# Swapping side chains on a minibinder for sigma-70

The target is RNA polymerase subunit sigma-70 from Bacteroidales.

Target sequence: MEQNEVNQIVVQCQEGSKESFRRLVREYQSMVFSLTLKMLCDENDAEDACQDTFVNVWLNLHKYNSEKGKFSTWIYSIASNICLDKLKRRKPQLPMPSDESKFRAYAANPSPERQLMNAEWVSIVKVLTAKLSAKQQLVFTLRVLENLPIEDIERITNMNATKIKSNLYVAKQQIKQQLIQLGYEQE

Starting binder: MLQEEIEAVMEMVDIYYDAYEEEKNSPNPNKKILYALRKKIKELRKLVQKLKMLQLFEKINED

Every structure and every effect on binding described here is a computer prediction, presumably a reasonable guess but never a measurement.

## The far half of helix 2

The first mutant carries F57->L, in the binder's second helix. It scores above the starting design and becomes the running best. The phenylalanine lies against the target's K176, L179 and Q186, while the leucine keeps L179 and Q186 and trades K176 for E185. A smaller hydrophobic side chain may simply fit beside L179 more comfortably than a rigid ring.

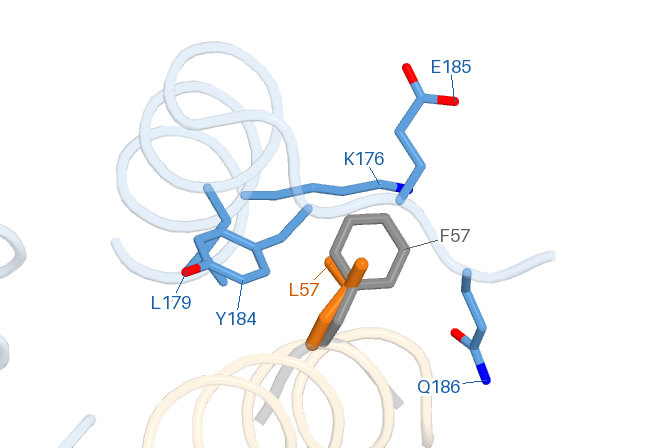
F57->L, with the old side chain in gray, the new one in orange, and target residues including K176, L179, E185 and Q186 in blue. Dashes in these pictures mark polar contacts in a single prediction; the text follows the consensus of the predictions, so the two can differ.

Next comes K50->E, about two turns back along the same helix. It scores level with the running best, so the lysine stays. Either side chain rests against the target's Y184. Since reversing the charge makes little difference, this contact probably depends on the carbon stalk that both residues share.

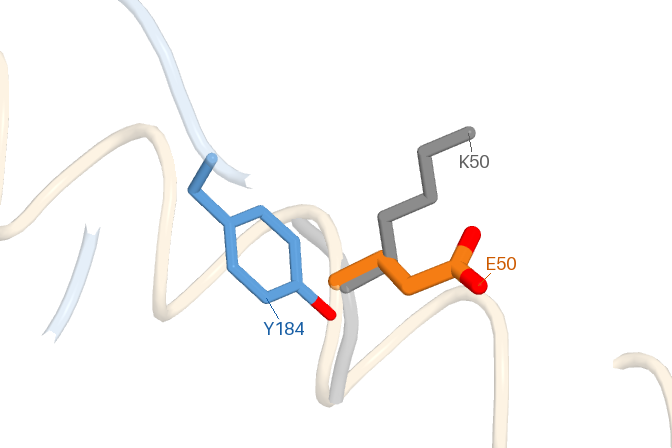
K50->E beside the target's Y184.

## Around the target's E113 and M117

Pairing E11->G in helix 1 with R45->L in helix 2 gives a mutant that scores below the running best, and both swaps are dropped. Beforehand, E11 only grazes the target's R114, whereas R45 forms a salt bridge with the target's E113 and lies along L116 and M117. The mutant cannot be placed reliably on the target, so its contacts are unknown. Leucine cannot make a salt bridge and glycine tends to loosen a helix, so either swap could be responsible.

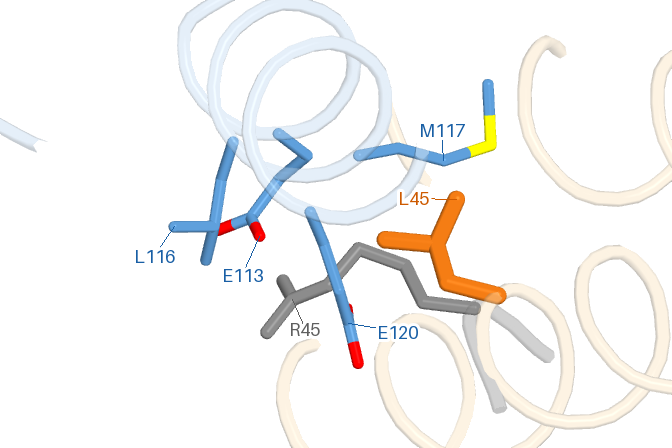
The R45->L swap, with the target's E113, L116, M117 and E120.

With V13->W, in helix 1, the design scores below the running best. The valine sits against the target's E113 and M117, and with tryptophan there the prediction offers no dependable arrangement of the two proteins. A plausible reading is that the big double ring needs more room than this spot has. V13 stays.

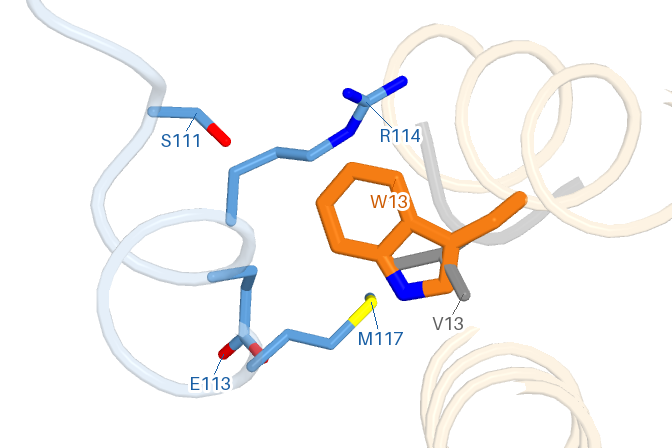
V13->W near the target's S111, E113, R114 and M117.

The next mutant combines R45->H and E58->I, both in helix 2. It scores about the same as the running best and is not kept. Histidine preserves the contacts with the target's L116 and M117, and replaces the salt bridge to E113 with hydrogen bonds to E113 and E120. Farther along, E58 touches the target's Q186 but isoleucine finds no lasting partner, and the binder's L54 comes away from the target's Y184. Position 45 seems able to take another polar residue, although the two swaps could be offsetting each other.

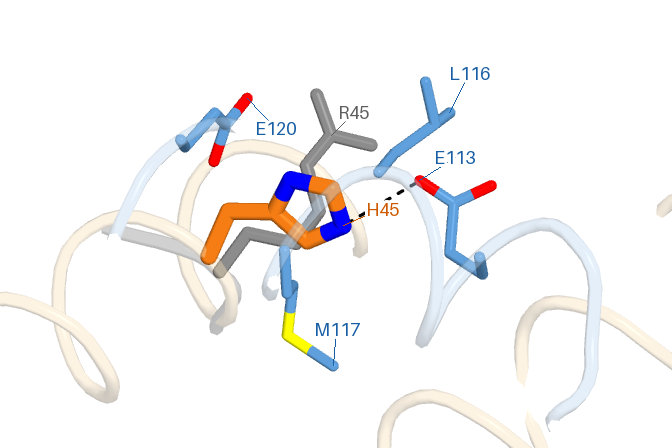
R45->H among the target's E113, L116, M117 and E120.

## Helix 2 and the binder's tail

K52->R in helix 2 arrives together with D63->N at the binder's C-terminus. This mutant scores above the running best and takes its place. Lysine 52 only leans on the target's W121. Arginine does that too, and adds hydrogen bonds to the target's N118 and the backbone of M117, a job suited to its broad, donor-rich tip.

At the tail, asparagine gives up aspartate's salt bridge with the target's R143, but still touches that residue and keeps a backbone hydrogen bond to the target's K172. The binder's N61 also loses its hydrogen bond to the target's Q186. The arginine's new bonds are a tempting explanation, but the gain belongs to the pair.

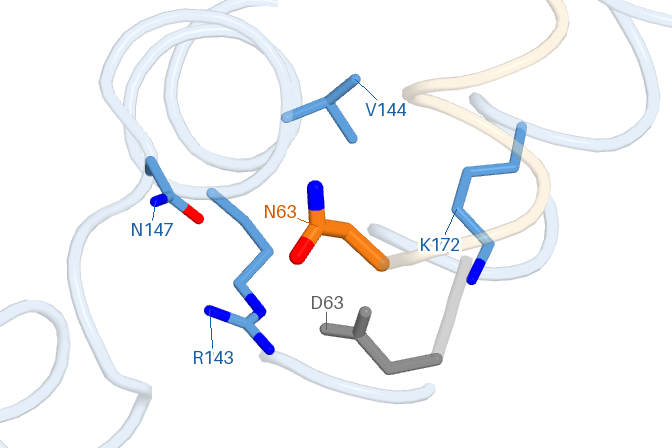
D63->N near the target's R143 and K172, with the old binder overlaid on the new pose.

## Where both helices meet the target's E113 to M117

The helix 1 swap E11->Y scores below the running best and is discarded. Tyrosine, like glutamate, hardly reaches the target's R114, and elsewhere the binder's N61 regains its hydrogen bond to the target's Q186. These contacts do not explain the drop.

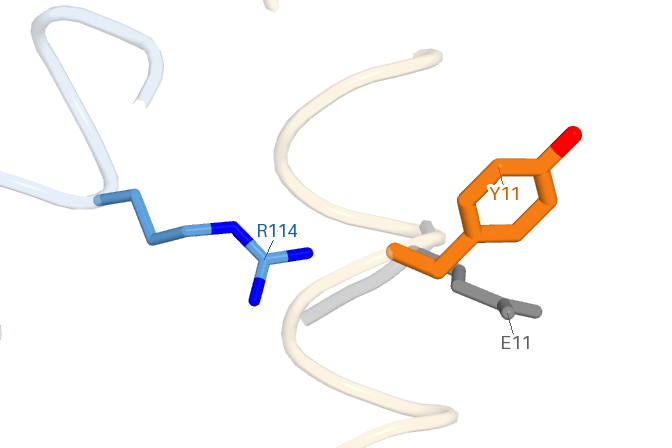
E11->Y and the target's R114.

Two helix 2 swaps follow, R45->K and L57->F. Together they score far below the running best, and neither is kept. Lysine holds on to the salt bridge with the target's E113 and the contact with M117, but no longer touches L116. Phenylalanine adds the target's K176 and Q186 to leucine's partners, L179 and E185, so touching more residues is no guarantee of a better design. Undoing the earlier leucine swap probably accounts for part of the loss, and the lysine may add to it.

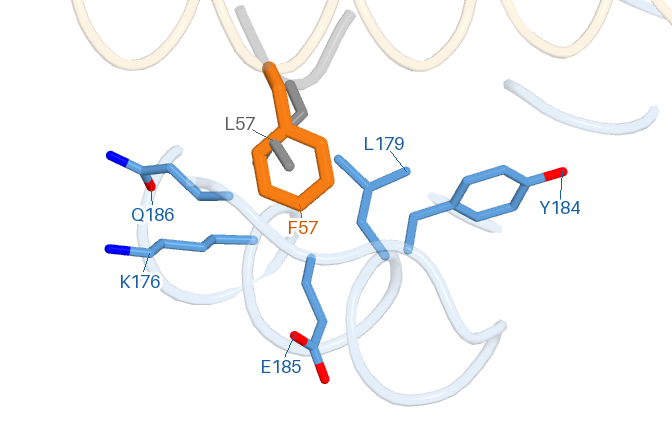
L57->F with the target's K176, L179, E185 and Q186.

Back in helix 1, M10->D scores far below the running best. Methionine lies against the target's R114 and M117. Aspartate still touches R114 and gains a backbone hydrogen bond to it, but loses M117, while the binder's N61 again bonds to the target's Q186. A short, charged group is probably a poor substitute for a flexible, oily chain next to the target's methionine, even with an arginine nearby. M10 remains.

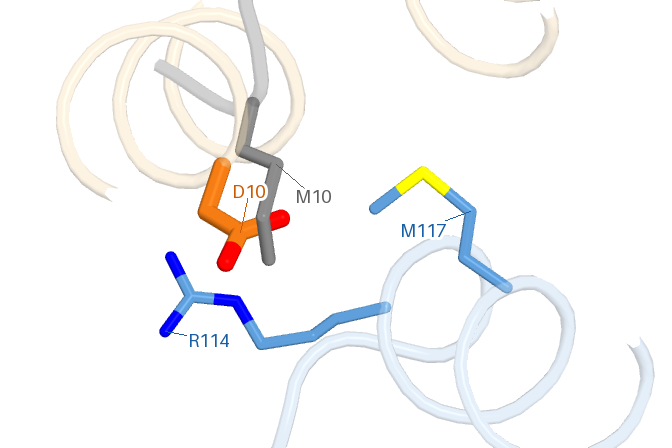
M10->D beside the target's R114 and M117.

## Around the target's W121 and N118

The mutant with M53->V, in helix 2, scores above the running best, and the valine is carried forward. Methionine reaches the target's W121, I124, L179 and Y184, a largely hydrophobic patch, and valine keeps all of these but I124.

The neighbors adjust too. The binder's I60 gains a backbone hydrogen bond to the target's K172, while the binder's L54, L56 and L57 let go of the target's Y184, L179 and E185, respectively. The compact side chain may allow the helix to settle a little differently against the patch.

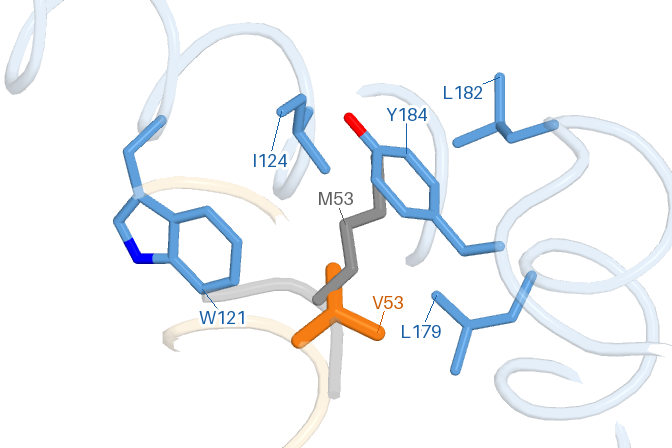
M53->V facing the target's W121, I124, L179 and Y184.

One turn away, Q49->Y scores far below the running best and is left behind. Glutamine hydrogen bonds to the backbone of the target's M117 and touches I124. Tyrosine retains only the I124 contact, and a new contact between the binder's I60 and the target's I175 does not make up the difference. The likely cost is the hydrogen bond, since a backbone partner has little freedom to move and demands a side chain of suitable length and direction.

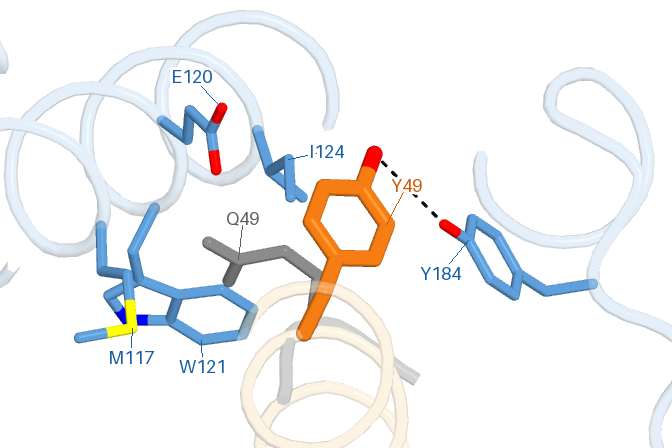
Q49->Y with the target's M117, E120, W121 and I124.

M10->W in helix 1 and K50->R in helix 2 are tried together. The result scores far below the running best, which stays as it is. Tryptophan keeps methionine's contacts with the target's R114 and M117 and extends to N118. At position 50, both lysine and arginine merely brush the target's Y184. No lost contact accounts for the fall. Bulk at position 10 is a reasonable suspect, but this mutant cannot separate the two swaps.

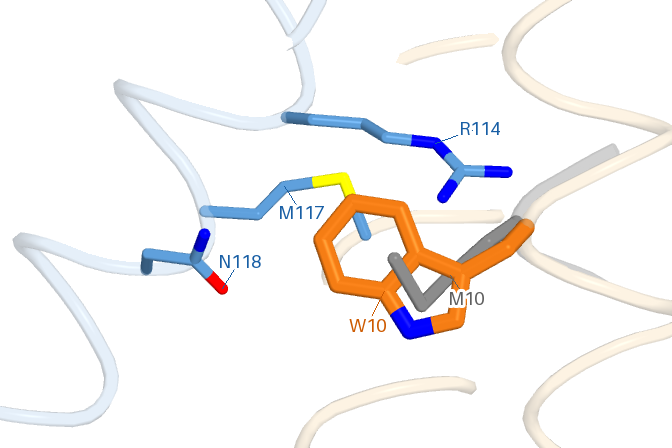
M10->W against the target's R114, M117 and N118.

## The tail and the target's R143, K172 and K176

The pair R52->K and N63->D restores two starting residues. It scores below the running best, so R52 and N63 remain. Lysine still rests on the target's W121 but lacks the hydrogen bonds to N118 and the M117 backbone. Asparagine 63 is by now hydrogen bonded to the target's R143 and, through the backbone, to K172, whereas aspartate only skims K172.

Elsewhere, the binder's E7 loses a salt bridge with the target's R114. The binder's I60 trades its backbone bond to K172 for contacts with the target's I175 and K176, and the binder's N61 bonds to K176. The result supports the earlier gain from this pair, still without showing which position matters more.

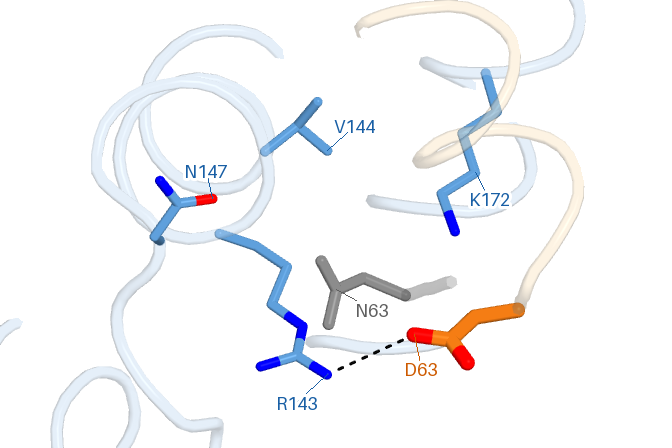
N63->D near the target's R143, V144 and K172.

N61->D, at the end of helix 2, scores on a par with the running best and is not adopted. Asparagine scarcely meets the target's K176, and aspartate forms a salt bridge with it. Charge pairs near the rim of an interface often gain little because both partners must shed water, which may be the case here.

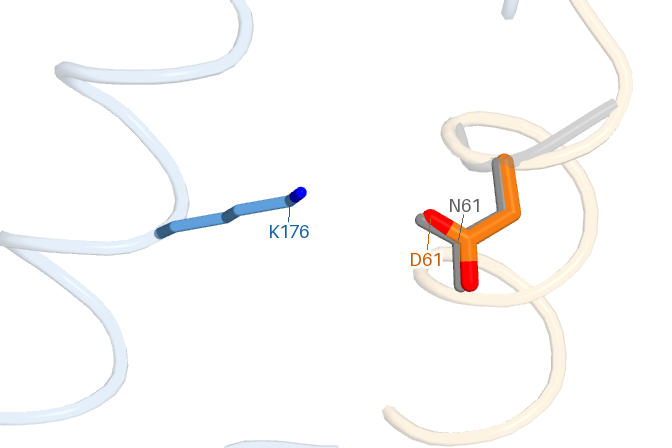
N61->D and the target's K176.

Combining D14->E in helix 1 with N63->V at the tail produces a mutant that scores above the running best and replaces it. Glutamate, one carbon longer than aspartate, keeps the hydrogen bond to the target's S111 and the salt bridge and packing with R114. Valine loses asparagine's hydrogen bond to the target's R143 but still lies against it, and the backbone bond to K172 survives.

Meanwhile, the binder's Y17 leaves the target's P112, and the binder's R45 loses its salt bridge with the target's E113. The contacts offer no clear reason for the gain. Glutamate generally suits a helix better than aspartate, which might help, but neither swap is tested alone.

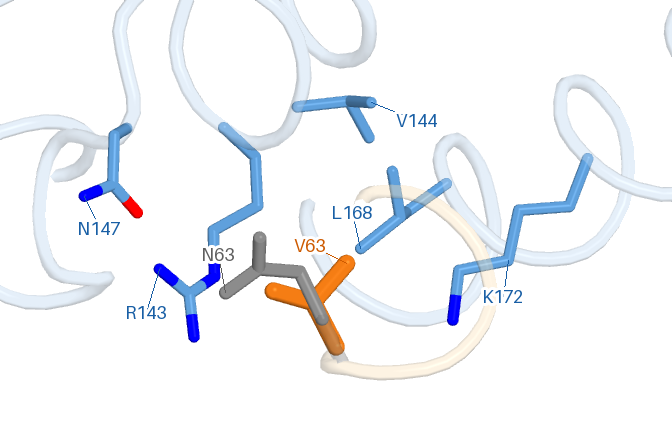
N63->V with the target's R143, V144, L168 and K172.

## The edges of the interface

E22->A, in helix 1, scores much like the running best, so the glutamate stays. Neither residue makes a consistent contact with the target, which fits the lack of change.

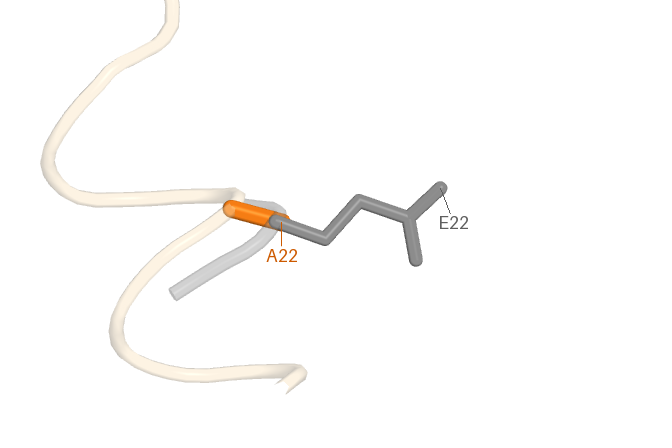
E22->A, with no target residue near enough to draw.

Near the end of helix 2, K59->R scores even with the running best and is not taken up. Both side chains make only glancing contact with the target's V144 and L145. Those hydrophobic side chains presumably offer little to either kind of positive tip.

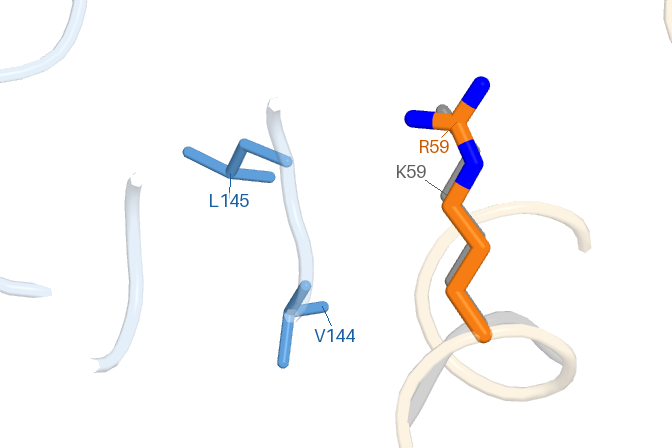
K59->R beside the target's V144 and L145.

## The whole interface

The best design overall carries D14->E, K52->R, M53->V, F57->L and D63->V, the last by way of asparagine. It scores far above the starting design, and its interface is predicted with confidence.

Final binder: MLQEEIEAVMEMVEIYYDAYEEEKNSPNPNKKILYALRKKIKELRKLVQKLRVLQLLEKINEV

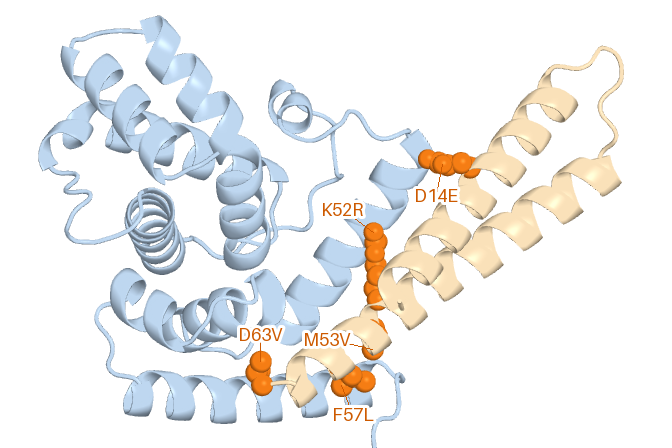
The final complex, with the target in pale blue, the binder in pale orange, and side chains that differ from the start as orange spheres.

## What this target wants from a binder

The predictions favor a binder that surrounds the target's M117 with moderately sized hydrophobic side chains, here M10, V13 and V48, and adds polar contacts around them. On helix 1, the acidic E7 and E14 pair with the target's R114, and Y17 rests on the target's E113. On helix 2, Q49 and R52 hydrogen bond to the M117 backbone, with R52 also reaching the target's N118. Binder position 45 appears to suit a side chain that can both lie on the target's L116 and bond to a nearby glutamate, which is E120 in the final complex.

Across the target's W121, L179 and Y184, the predictions prefer compact aliphatic binder residues: valine over methionine at 53 and leucine over phenylalanine at 57, alongside L56. The binder's I60 extends this hydrophobic stripe to the target's F140 and I175. The tail needs no negative charge, despite the target's nearby R143 and K172.

The swaps to avoid, as modelled, are a large aromatic at binder position 13 or 49, aspartate at 10 and tyrosine at 11. Tryptophan at 10, glycine at 11 and leucine or lysine at 45 are also suspect, though each appears only alongside another swap. At the rim, even a new salt bridge brings no clear predicted gain.